An arginine on one strand of the target stands at the center of this binding site, offering a long stalk to lean against and a positively charged tip for polar partners. The target is an Arm DNA-binding domain-containing protein from Bacteroidaceae, possibly just one domain of it, and the binder is a nanobody.

Target sequence: MKSTFRVLFFLKRDKVKKNGNMPIMARITIDGKLAQFNTKLEINPKNWSAKTGKVNGRGAEFTRMNEMLDSIKATLHRHYQTILERDSYVTAEKVRNVFLGKEEKAKTLLQVFSQHNEQYKRGEIYQYIDNYCYLCG

Starting nanobody: QVKLQESGGGLVQPGESLTLSCAVSVRITSDNLLGWYRQAPGKQREMVASIGGGGSTTYLDSVKGRFTVSRDNTKNTVKLQMNSLKPEDTAIYYCNAQIAEGNQIDDYWGQGTQVTVSS

Co-folded model of the target and the binder:
């Protein structure tokens, strides 16, 4: 059986924030059905490549943002495979909901850890890892 | 440029029906997410109904069972059948299309059509 799975990142261009940044959205497509969610990441459109669906700015902060996007895509793909294997059926909505449920737990743990963490960091950094929640390290 | 044109709004009594229609100026494909949003005075714009290329639909809870979204890719149209209308459905209704071109996805909006349900 042929099953298609695709993740695309794009900017929500009609929702410009006060600092000029636009939210980065994710679209999951499975067998022609769609689900979308807000990654909670944002970027100035000058540093975004629509062709690649990636950040194209120079520097460590942009490199890390691309690593976070890659991590999101990898995690979504793992959920897709796990659900398909378990249930013999998978929808984009299910993959999104599983990801958002685990991402909610990861945010809670990161909030606790950031209260105890004295490390200096620019911007917010989340690492989306299946079954894990910790700062990149 | 992509243009969306709504029609079918108007003034109706509670319990009556309206059909909104939206003509899209470009060919709509299975990669396009189409739908209807509404905005009442003093409130934020909210999604009412959406329909994907595979026919998958999503509805605002308060309109489920009363509203039906449909699309016709050969006529480049999306419709919203609104039955059992209530005064709280009064709003400007906007057609929305998310049109994908390669790795770009952009939202396009119509001008809006007024739906008024008298109390």
């Amino acid at each position: 059986m042929k099953s298609t799975f695709r993740v695309l990142f794009f900017l929500k261009r009609d929702k410009v924030k006060k600092n000029g940044n636009m939210p980065i959205m994710a679209r999951i497509t499975i067998d022609g059905k769609l689900a979308q969610f807000n990654t909670k990441l944002e970027i100035n459109p000058k540093n975004w490549s629509a062709k690649t669906g990636k950040v194209n700015g120079r520097g460590a902060e942009f490199t890390r943002m691309n690593e976070m996007l890659d991590s999101i895509k990898a995690t979504l793909h793992r959920h897709y495979q796990t659900i398909l294997e378990r249930d013999s059926y998978v929808t984009a909505e299910k993959v999104r909901n599983v990801f958002l449920g685990k991402e909610e737990k990861a945010k809670t743990l990161l909030q606790v850890f950031s209260q105890h963490n004295e490390q200096y960091k620019r911007g917010e950094i989340y690492q989306y890892i299946d079954n894990y929640c910790y700062l990149c390290g | 440029q992509v243009k969306l044109q709504e029609s079918g709004g108007g003034l109706v009594q509670p319990g009556e029906s309206l059909t909104l229609s939206c003509a899209v100026s470009v060919r709509i494909t299975s990669d396009n997410l189409l739908g209807w949003y509404r905005q009442a005075p003093g409130k934020q714009r909210e999604m009412v109904a959406s329909i994907g290329g595979g026919g998958s639909t999503t509805y605002l809870d308060s309109v489920k069972g009363r509203f039906t979204v449909s699309r016709d890719n050969t006529k480049n149209t999306v419709k919203l059948q609104m039955n059992s209308l209530k005064p709280e459905d009064t709003a400007i209704y906007y057609c929305n299309a998310q049109i994908a071109e390669g790795n770009q996805i952009d939202d396009y909006w119509g001008q809006g059509t007024q739906v008024t349900v008298s109390s």

Residues are numbered sequentially along each chain, not by an antibody scheme. Every structure and binding outcome here is a prediction, with no measured affinity behind it.

The arginine is target R27. At the start, it hydrogen-bonds to the backbone of binder D31 in CDR1 and to binder Q98 in CDR3, while binder I105 lies across it and target L8 and F10. Nearby, binder D106 and D107 form salt bridges with target R13 and K12, respectively. Each round alters the parent, meaning the best design so far, and all changes are to the binder.

Round 1 makes G53S/T58D in CDR2, where neither old residue keeps in touch with the target. The pair is predicted to be very harmful, and the starting design remains the parent. The variant cannot be placed on the target with confidence, and since no contact depended on these residues, the contacts do not explain why.

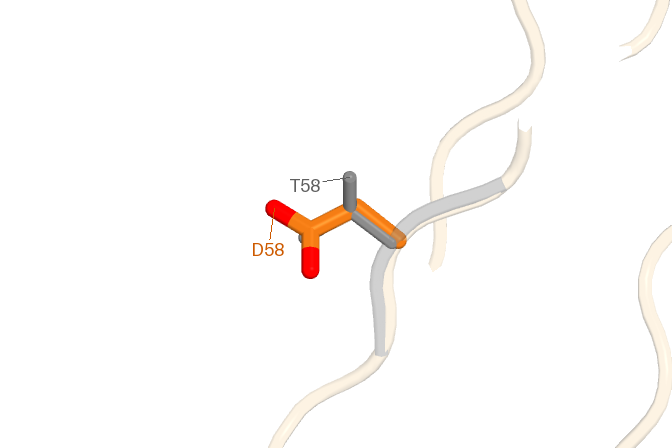
T58D overlaid on the parent's pose, with no target residue near enough to draw; close-ups show the old side chain in gray, the new in orange and target residues in blue. Dashes in these pictures mark polar contacts in a single prediction; the description keeps to bonds found in a majority of the models.

Round 2 tries S30G/D107E. S30 in CDR1 has no lasting contact, while D107 pairs with target K12 and rests against the like-charged target D14. The variant comes out ahead in the prediction and becomes the parent. E107 keeps the salt bridge and now also lies along K12, though it remains near D14, and G30 grazes target G32. Framework Y37 and R45 gain hydrogen bonds to target K12 and K15, respectively, while binder D106 loses its salt bridge and N103 its hydrogen bond to the backbone of target K51. The longer acid may suit the lysine better, but the two changes share the credit.

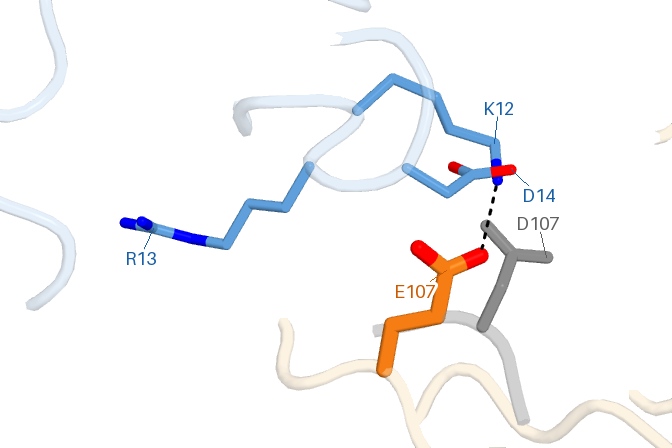
D107E beside target K12, R13 and D14.

In round 3 the changes are D31I/Q98E. The backbone of D31 bonds to target R27, and Q98 touches target F10 while hydrogen-bonding to R27 and Q36. This is a far poorer predicted binder, with no reliable placement. An acid near arginine looks attractive, but glutamate cannot donate a hydrogen bond as the amide can. That loss, or a greasy isoleucine in polar surroundings, may be responsible.

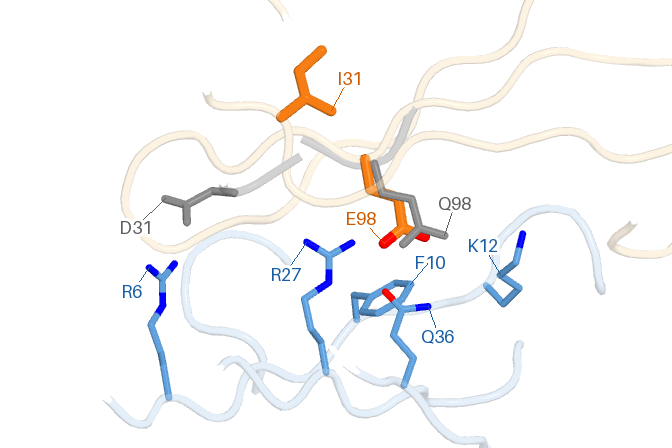
Q98E and D31I overlaid on the parent's pose, with target R6, F10, K12, R27 and Q36.

Round 4 combines G53S/N103K. G53 now skims target G32, and N103 in CDR3 rests on target L8. The result falls far behind in the prediction, and its position on the target is uncertain. Lysine plausibly adds unwelcome positive charge near target R6 and K51, although its effect is not separated from the serine's.

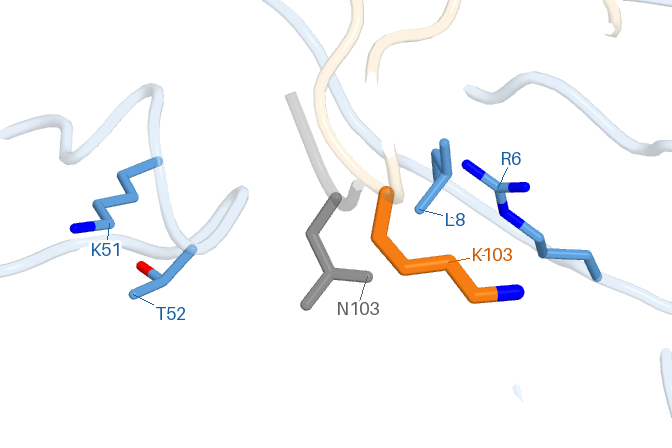
N103K overlaid on the parent's pose, near target R6, L8, K51 and T52.

Round 5 swaps neighboring amides with N103Q/Q104N. In the parent, N103 meets target L8, and Q104 meets target A50 and K51. The swap is predicted to be harmful and is dropped. Q103 moves to target T52, N104 retains only A50, and binder Y37 loses its hydrogen bond to target K12. With the chemical groups unchanged, side-chain length seems to matter here.

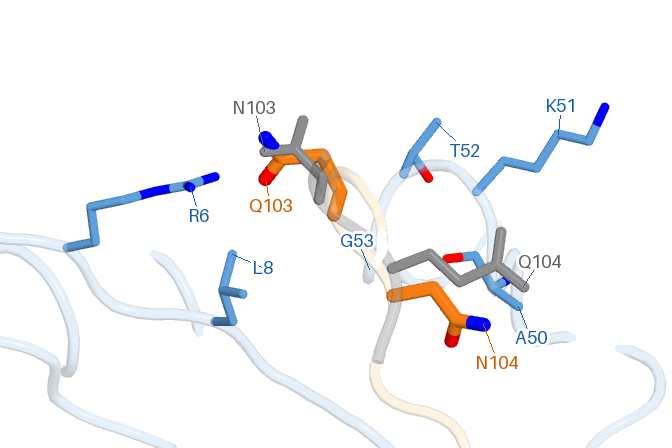
N103Q and Q104N among target R6, L8, A50, K51 and T52.

Round 6 brings in G53S/S56W/N103F. G53 and S56 make only glancing contact with target G32 and L34, respectively, and N103 sits on target L8. Predicted binding is much poorer, and no dependable complex emerges. A phenyl ring might complement leucine, yet it may be too bulky for this spot. With three changes at once, the cause stays open.

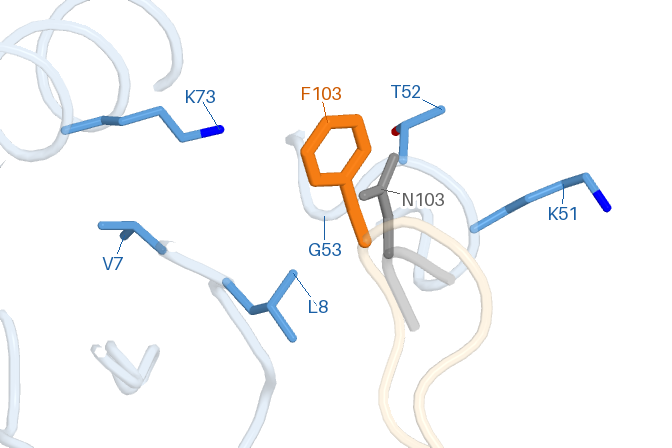
N103F near target V7, L8, K51 and T52.

Round 7 tests N103Q/Q104N/E107Q, altering the amides that touch target L8, A50 and K51 along with the acid that pairs with target K12. It comes out far behind the parent in the prediction, without a trustworthy pose. Only E107Q distinguishes it from the milder loss of round 5. Glutamine has nearly the shape of glutamate but no charge, so the salt bridge is probably important.

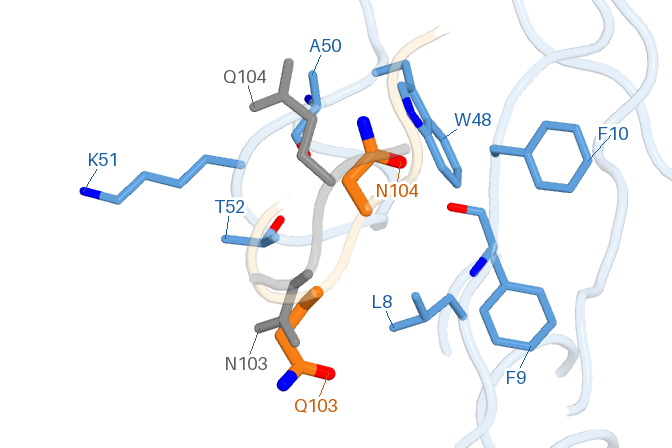
N103Q and Q104N with target L8, F10, A50, K51 and T52.

For round 8, the changes are L33K/G102V/I105V. L33 lies against target L34, the backbone of G102 bonds to target R6, and I105 covers target L8, F10 and R27. The combination is predicted to be strongly harmful, leaving the binding mode unresolved. Each change carries a risk: lysine puts charge on a nonpolar contact, valine restricts a backbone that glycine left free, and shortening isoleucine removes hydrophobic surface.

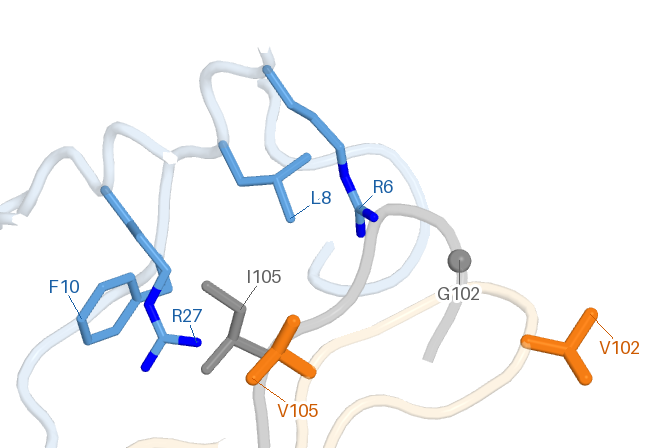
I105V and G102V overlaid on the parent's pose, with target R6, L8, F10 and R27.

Round 9 introduces L33F/G102H at the residues that touch target L34 and R6. The variant is a much poorer predicted binder and finds no convincing position. Phenylalanine keeps position 33 nonpolar, so either shape matters there as well, or the CDR3 loop resists a side chain at 102, or both.

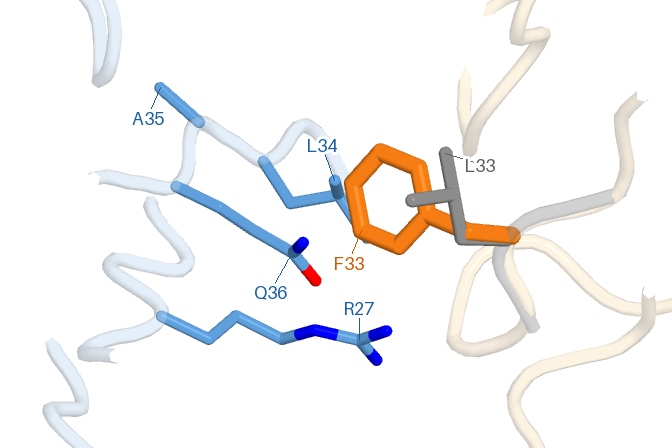
L33F overlaid on the parent's pose, beside target R27, L34 and Q36.

Round 10 enlarges two CDR2 residues with G54H/S56W. G54 brushes target G32 and K33, and S56 brushes target L34. The pair is predicted to be harmless but brings no gain, so the parent stays. H54 settles against G32 and hydrogen-bonds to its backbone, while W56 spreads over K33 and L34. This edge evidently has room for rings, though added contact need not improve predicted binding.

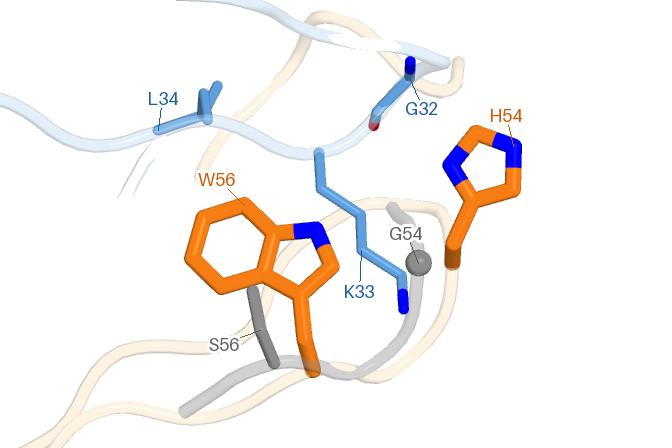
S56W and G54H with target G32, K33 and L34.

Round 11 applies T58H/N103F/I105A. T58 stands clear of the target, N103 touches target L8, and I105 spans target L8, F10 and R27. The design ends up far behind in the prediction, with no credible docking. Alanine would leave much of that patch uncovered, a likely cost, but N103F also appeared in the large loss of round 6.

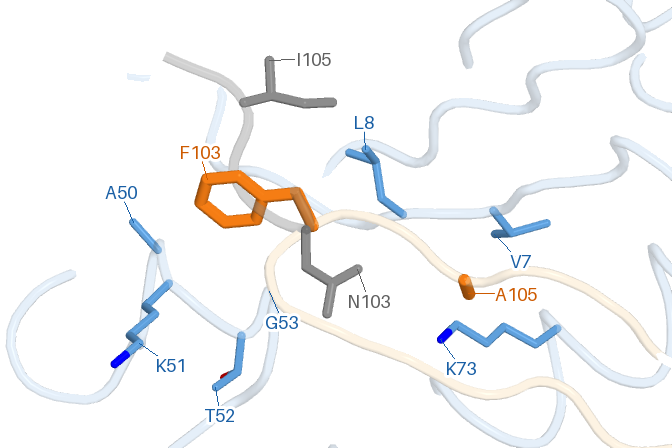
N103F and I105A near target L8, A50, K51 and T52.

In round 12, L33S/E107G trims the side chains that engage target L34 and K12. The outcome is a poorer predicted binder, which is set aside. It adopts a different pose, with S33 against target Q81 and G107 bonded backbone to backbone with target S3. Removing a hydrophobic contact and a salt bridge together may leave too little to hold the original orientation.

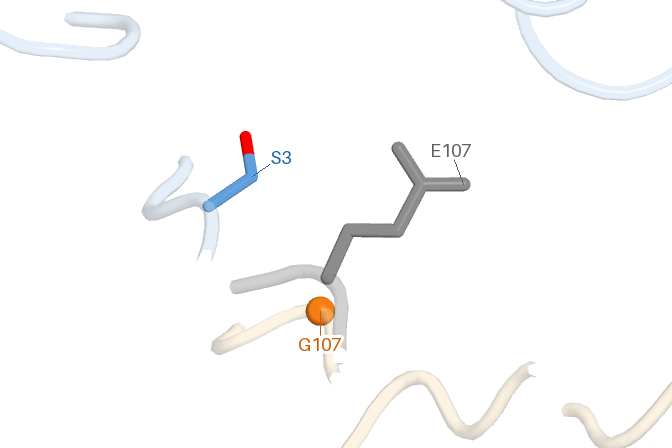
E107G beside target S3, with the old binder overlaid on the new pose.

Round 13 makes A100G/G102I within CDR3. A100 just reaches target R6 and R27, and G102 hydrogen-bonds to R6 through its backbone. The prediction puts this variant well behind the parent and cannot settle where it sits. Adding freedom at one position and a branched side chain at the other could reshape the loop. As in rounds 8 and 9, the loss of G102 is a suspect.

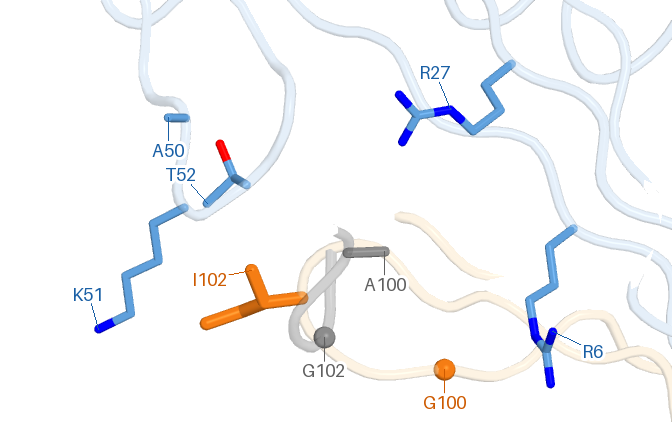
G102I and A100G with target R6, R27, A50, K51 and T52.

Round 14 turns to L33M/I105D, replacing the leucine on target L34 and the isoleucine on target L8, F10 and R27. These changes are predicted to be very harmful, and no firm pose results. Aspartate could in principle pair with R27, but it would also press a charge against leucine and phenylalanine. That seems a greater risk than the methionine, though neither is tested alone.

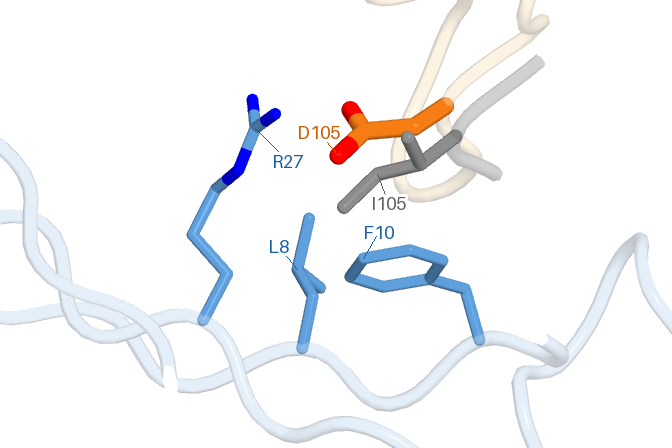
I105D overlaid on the parent's pose, against target L8, F10 and R27.

Round 15 joins G53S/T58D/A100E. G53 skims target G32, T58 has no regular partner, and A100 lies at the fringe of target R6 and R27. Together they are predicted to be helpful, and this variant becomes the parent. E100 forms salt bridges with both arginines and leans on target L8, D58 pairs with target R96 on a helix, and S53 still only grazes G32. Binder S56 gains a hydrogen bond to the backbone of target L34. In exchange, binder D31 loses its bond to R27, Q98 eases off target F10, and I105 leaves L8.

The new acids probably succeed by matching the target's positive charges. G53S/T58D fared badly in round 1, so its effect evidently depends on context, which now includes A100E and S30G/D107E.

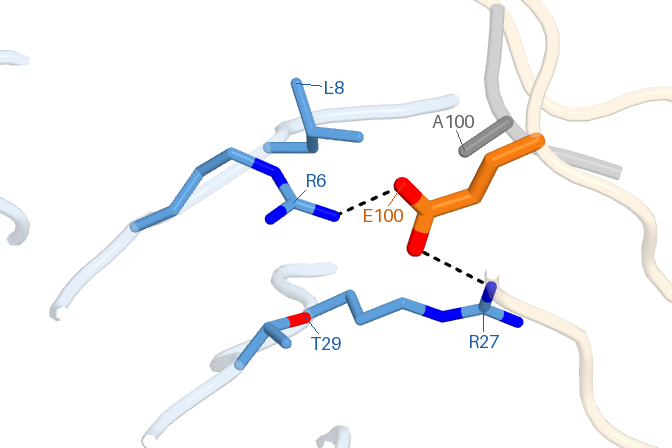
A100E among target R6, L8, R27 and T29.

Round 16 changes I28L/E101R, in CDR1 and CDR3, where neither residue holds a contact with the target. The variant is a better predicted binder and takes over as parent. L28 and R101 make no lasting contacts either, so the interface does not explain the gain. An effect on loop shape is possible.

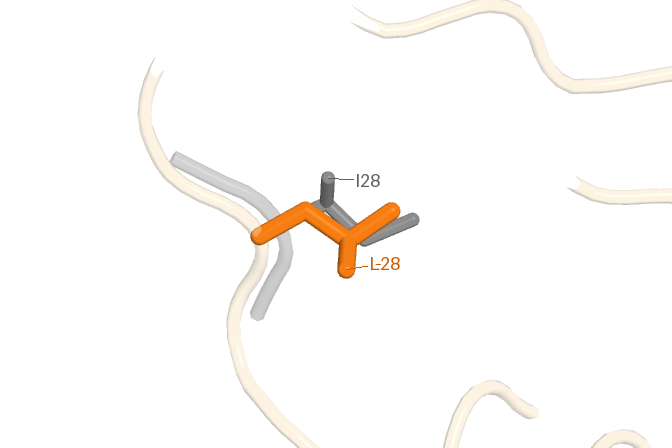
I28L, with no target residue near enough to draw.

Round 17 tries L33M/G102A/E107Q. L33 rests on target L34, G102 now lightly touches target L8, and E107 pairs with target K12. Although each change looks conservative, the set is predicted to be highly harmful and yields no reliable complex. Neutralizing E107 is a likely contributor, given round 7, but the other two changes may add to the loss.

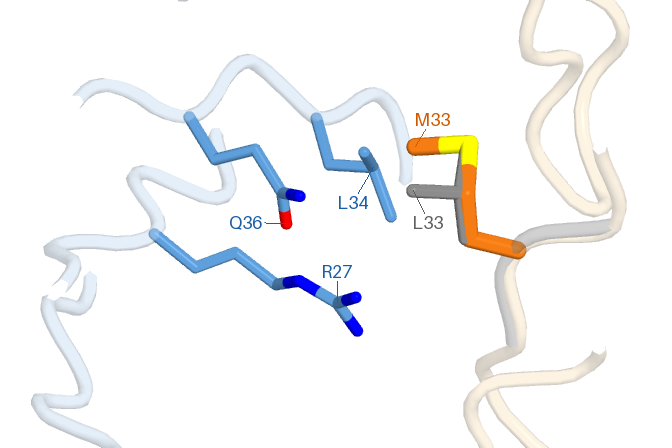
L33M overlaid on the parent's pose, near target R27, L34 and Q36.

Round 18 makes D31V/N103K/I105V. In this parent, D31 forms a salt bridge with target R6, N103 touches target L8, and I105 lies on target F10 and R27. The variant comes out far behind in the prediction, its placement in doubt. Removing an acid and adding a lysine would both work against a basic surface, and valine may cover F10 less well.

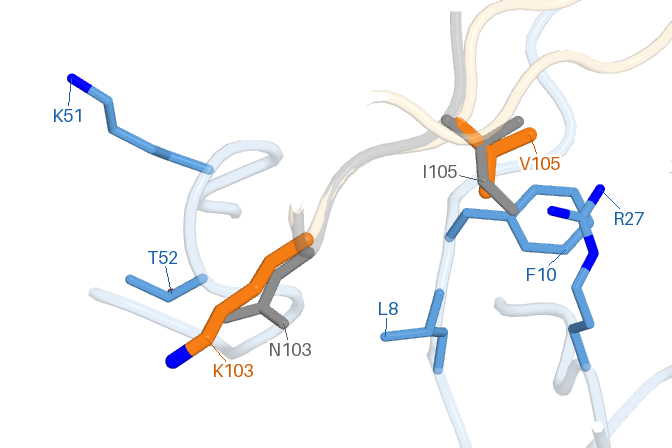
N103K and I105V with target L8, F10, R27, K51 and T52.

The best design overall is the one from round 16, carrying I28L/S30G/G53S/T58D/A100E/E101R/D107E. It is a far better predicted binder than the starting nanobody, and its interface is modelled with confidence.

Final nanobody: QVKLQESGGGLVQPGESLTLSCAVSVRLTGDNLLGWYRQAPGKQREMVASIGSGGSTDYLDSVKGRFTVSRDNTKNTVKLQMNSLKPEDTAIYYCNAQIERGNQIDEYWGQGTQVTVSS

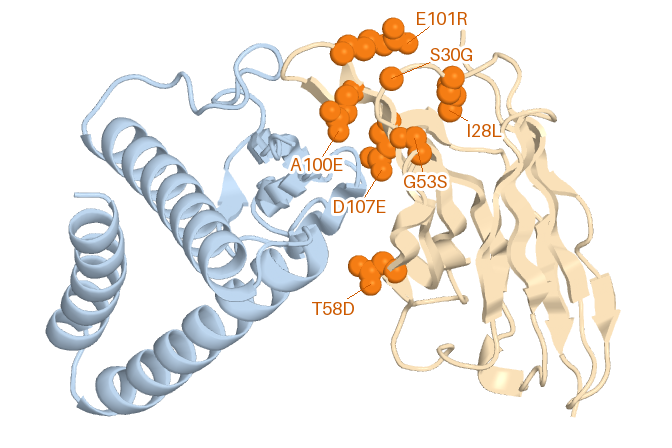
The whole final complex, with the target in pale blue, the binder in pale orange and side chains that differ from the start as orange spheres.

For this target, the predictions favor acids placed within reach of its basic residues: binder E100 between target R6 and R27, D31 at R6, D58 at R96, and E107 at K12. The charge at 107 has the most direct support. They also favor a close-fitting core, with binder I105 on target F10 and R27, L33 on target L34, and the amide of Q98 bonded to target R27 and Q36. Around that core, binder N103 rests on target L8 and Q104 on A50, while position 102 is best left as glycine. The framework helps too, with binder Y37, R45 and W109 meeting target K12, K15 and D14, respectively.

The predictions argue against neutralizing E107, making position 31 hydrophobic, shrinking I105, replacing L33, or putting a longer, bulkier or positive side chain at 103. Acid is not favored everywhere, since variants carrying it at 98 or 105 fared badly. Large rings at 54 and 56 are tolerated without predicted benefit. Because changes always came in groups, most of these preferences are inferences from recurring patterns.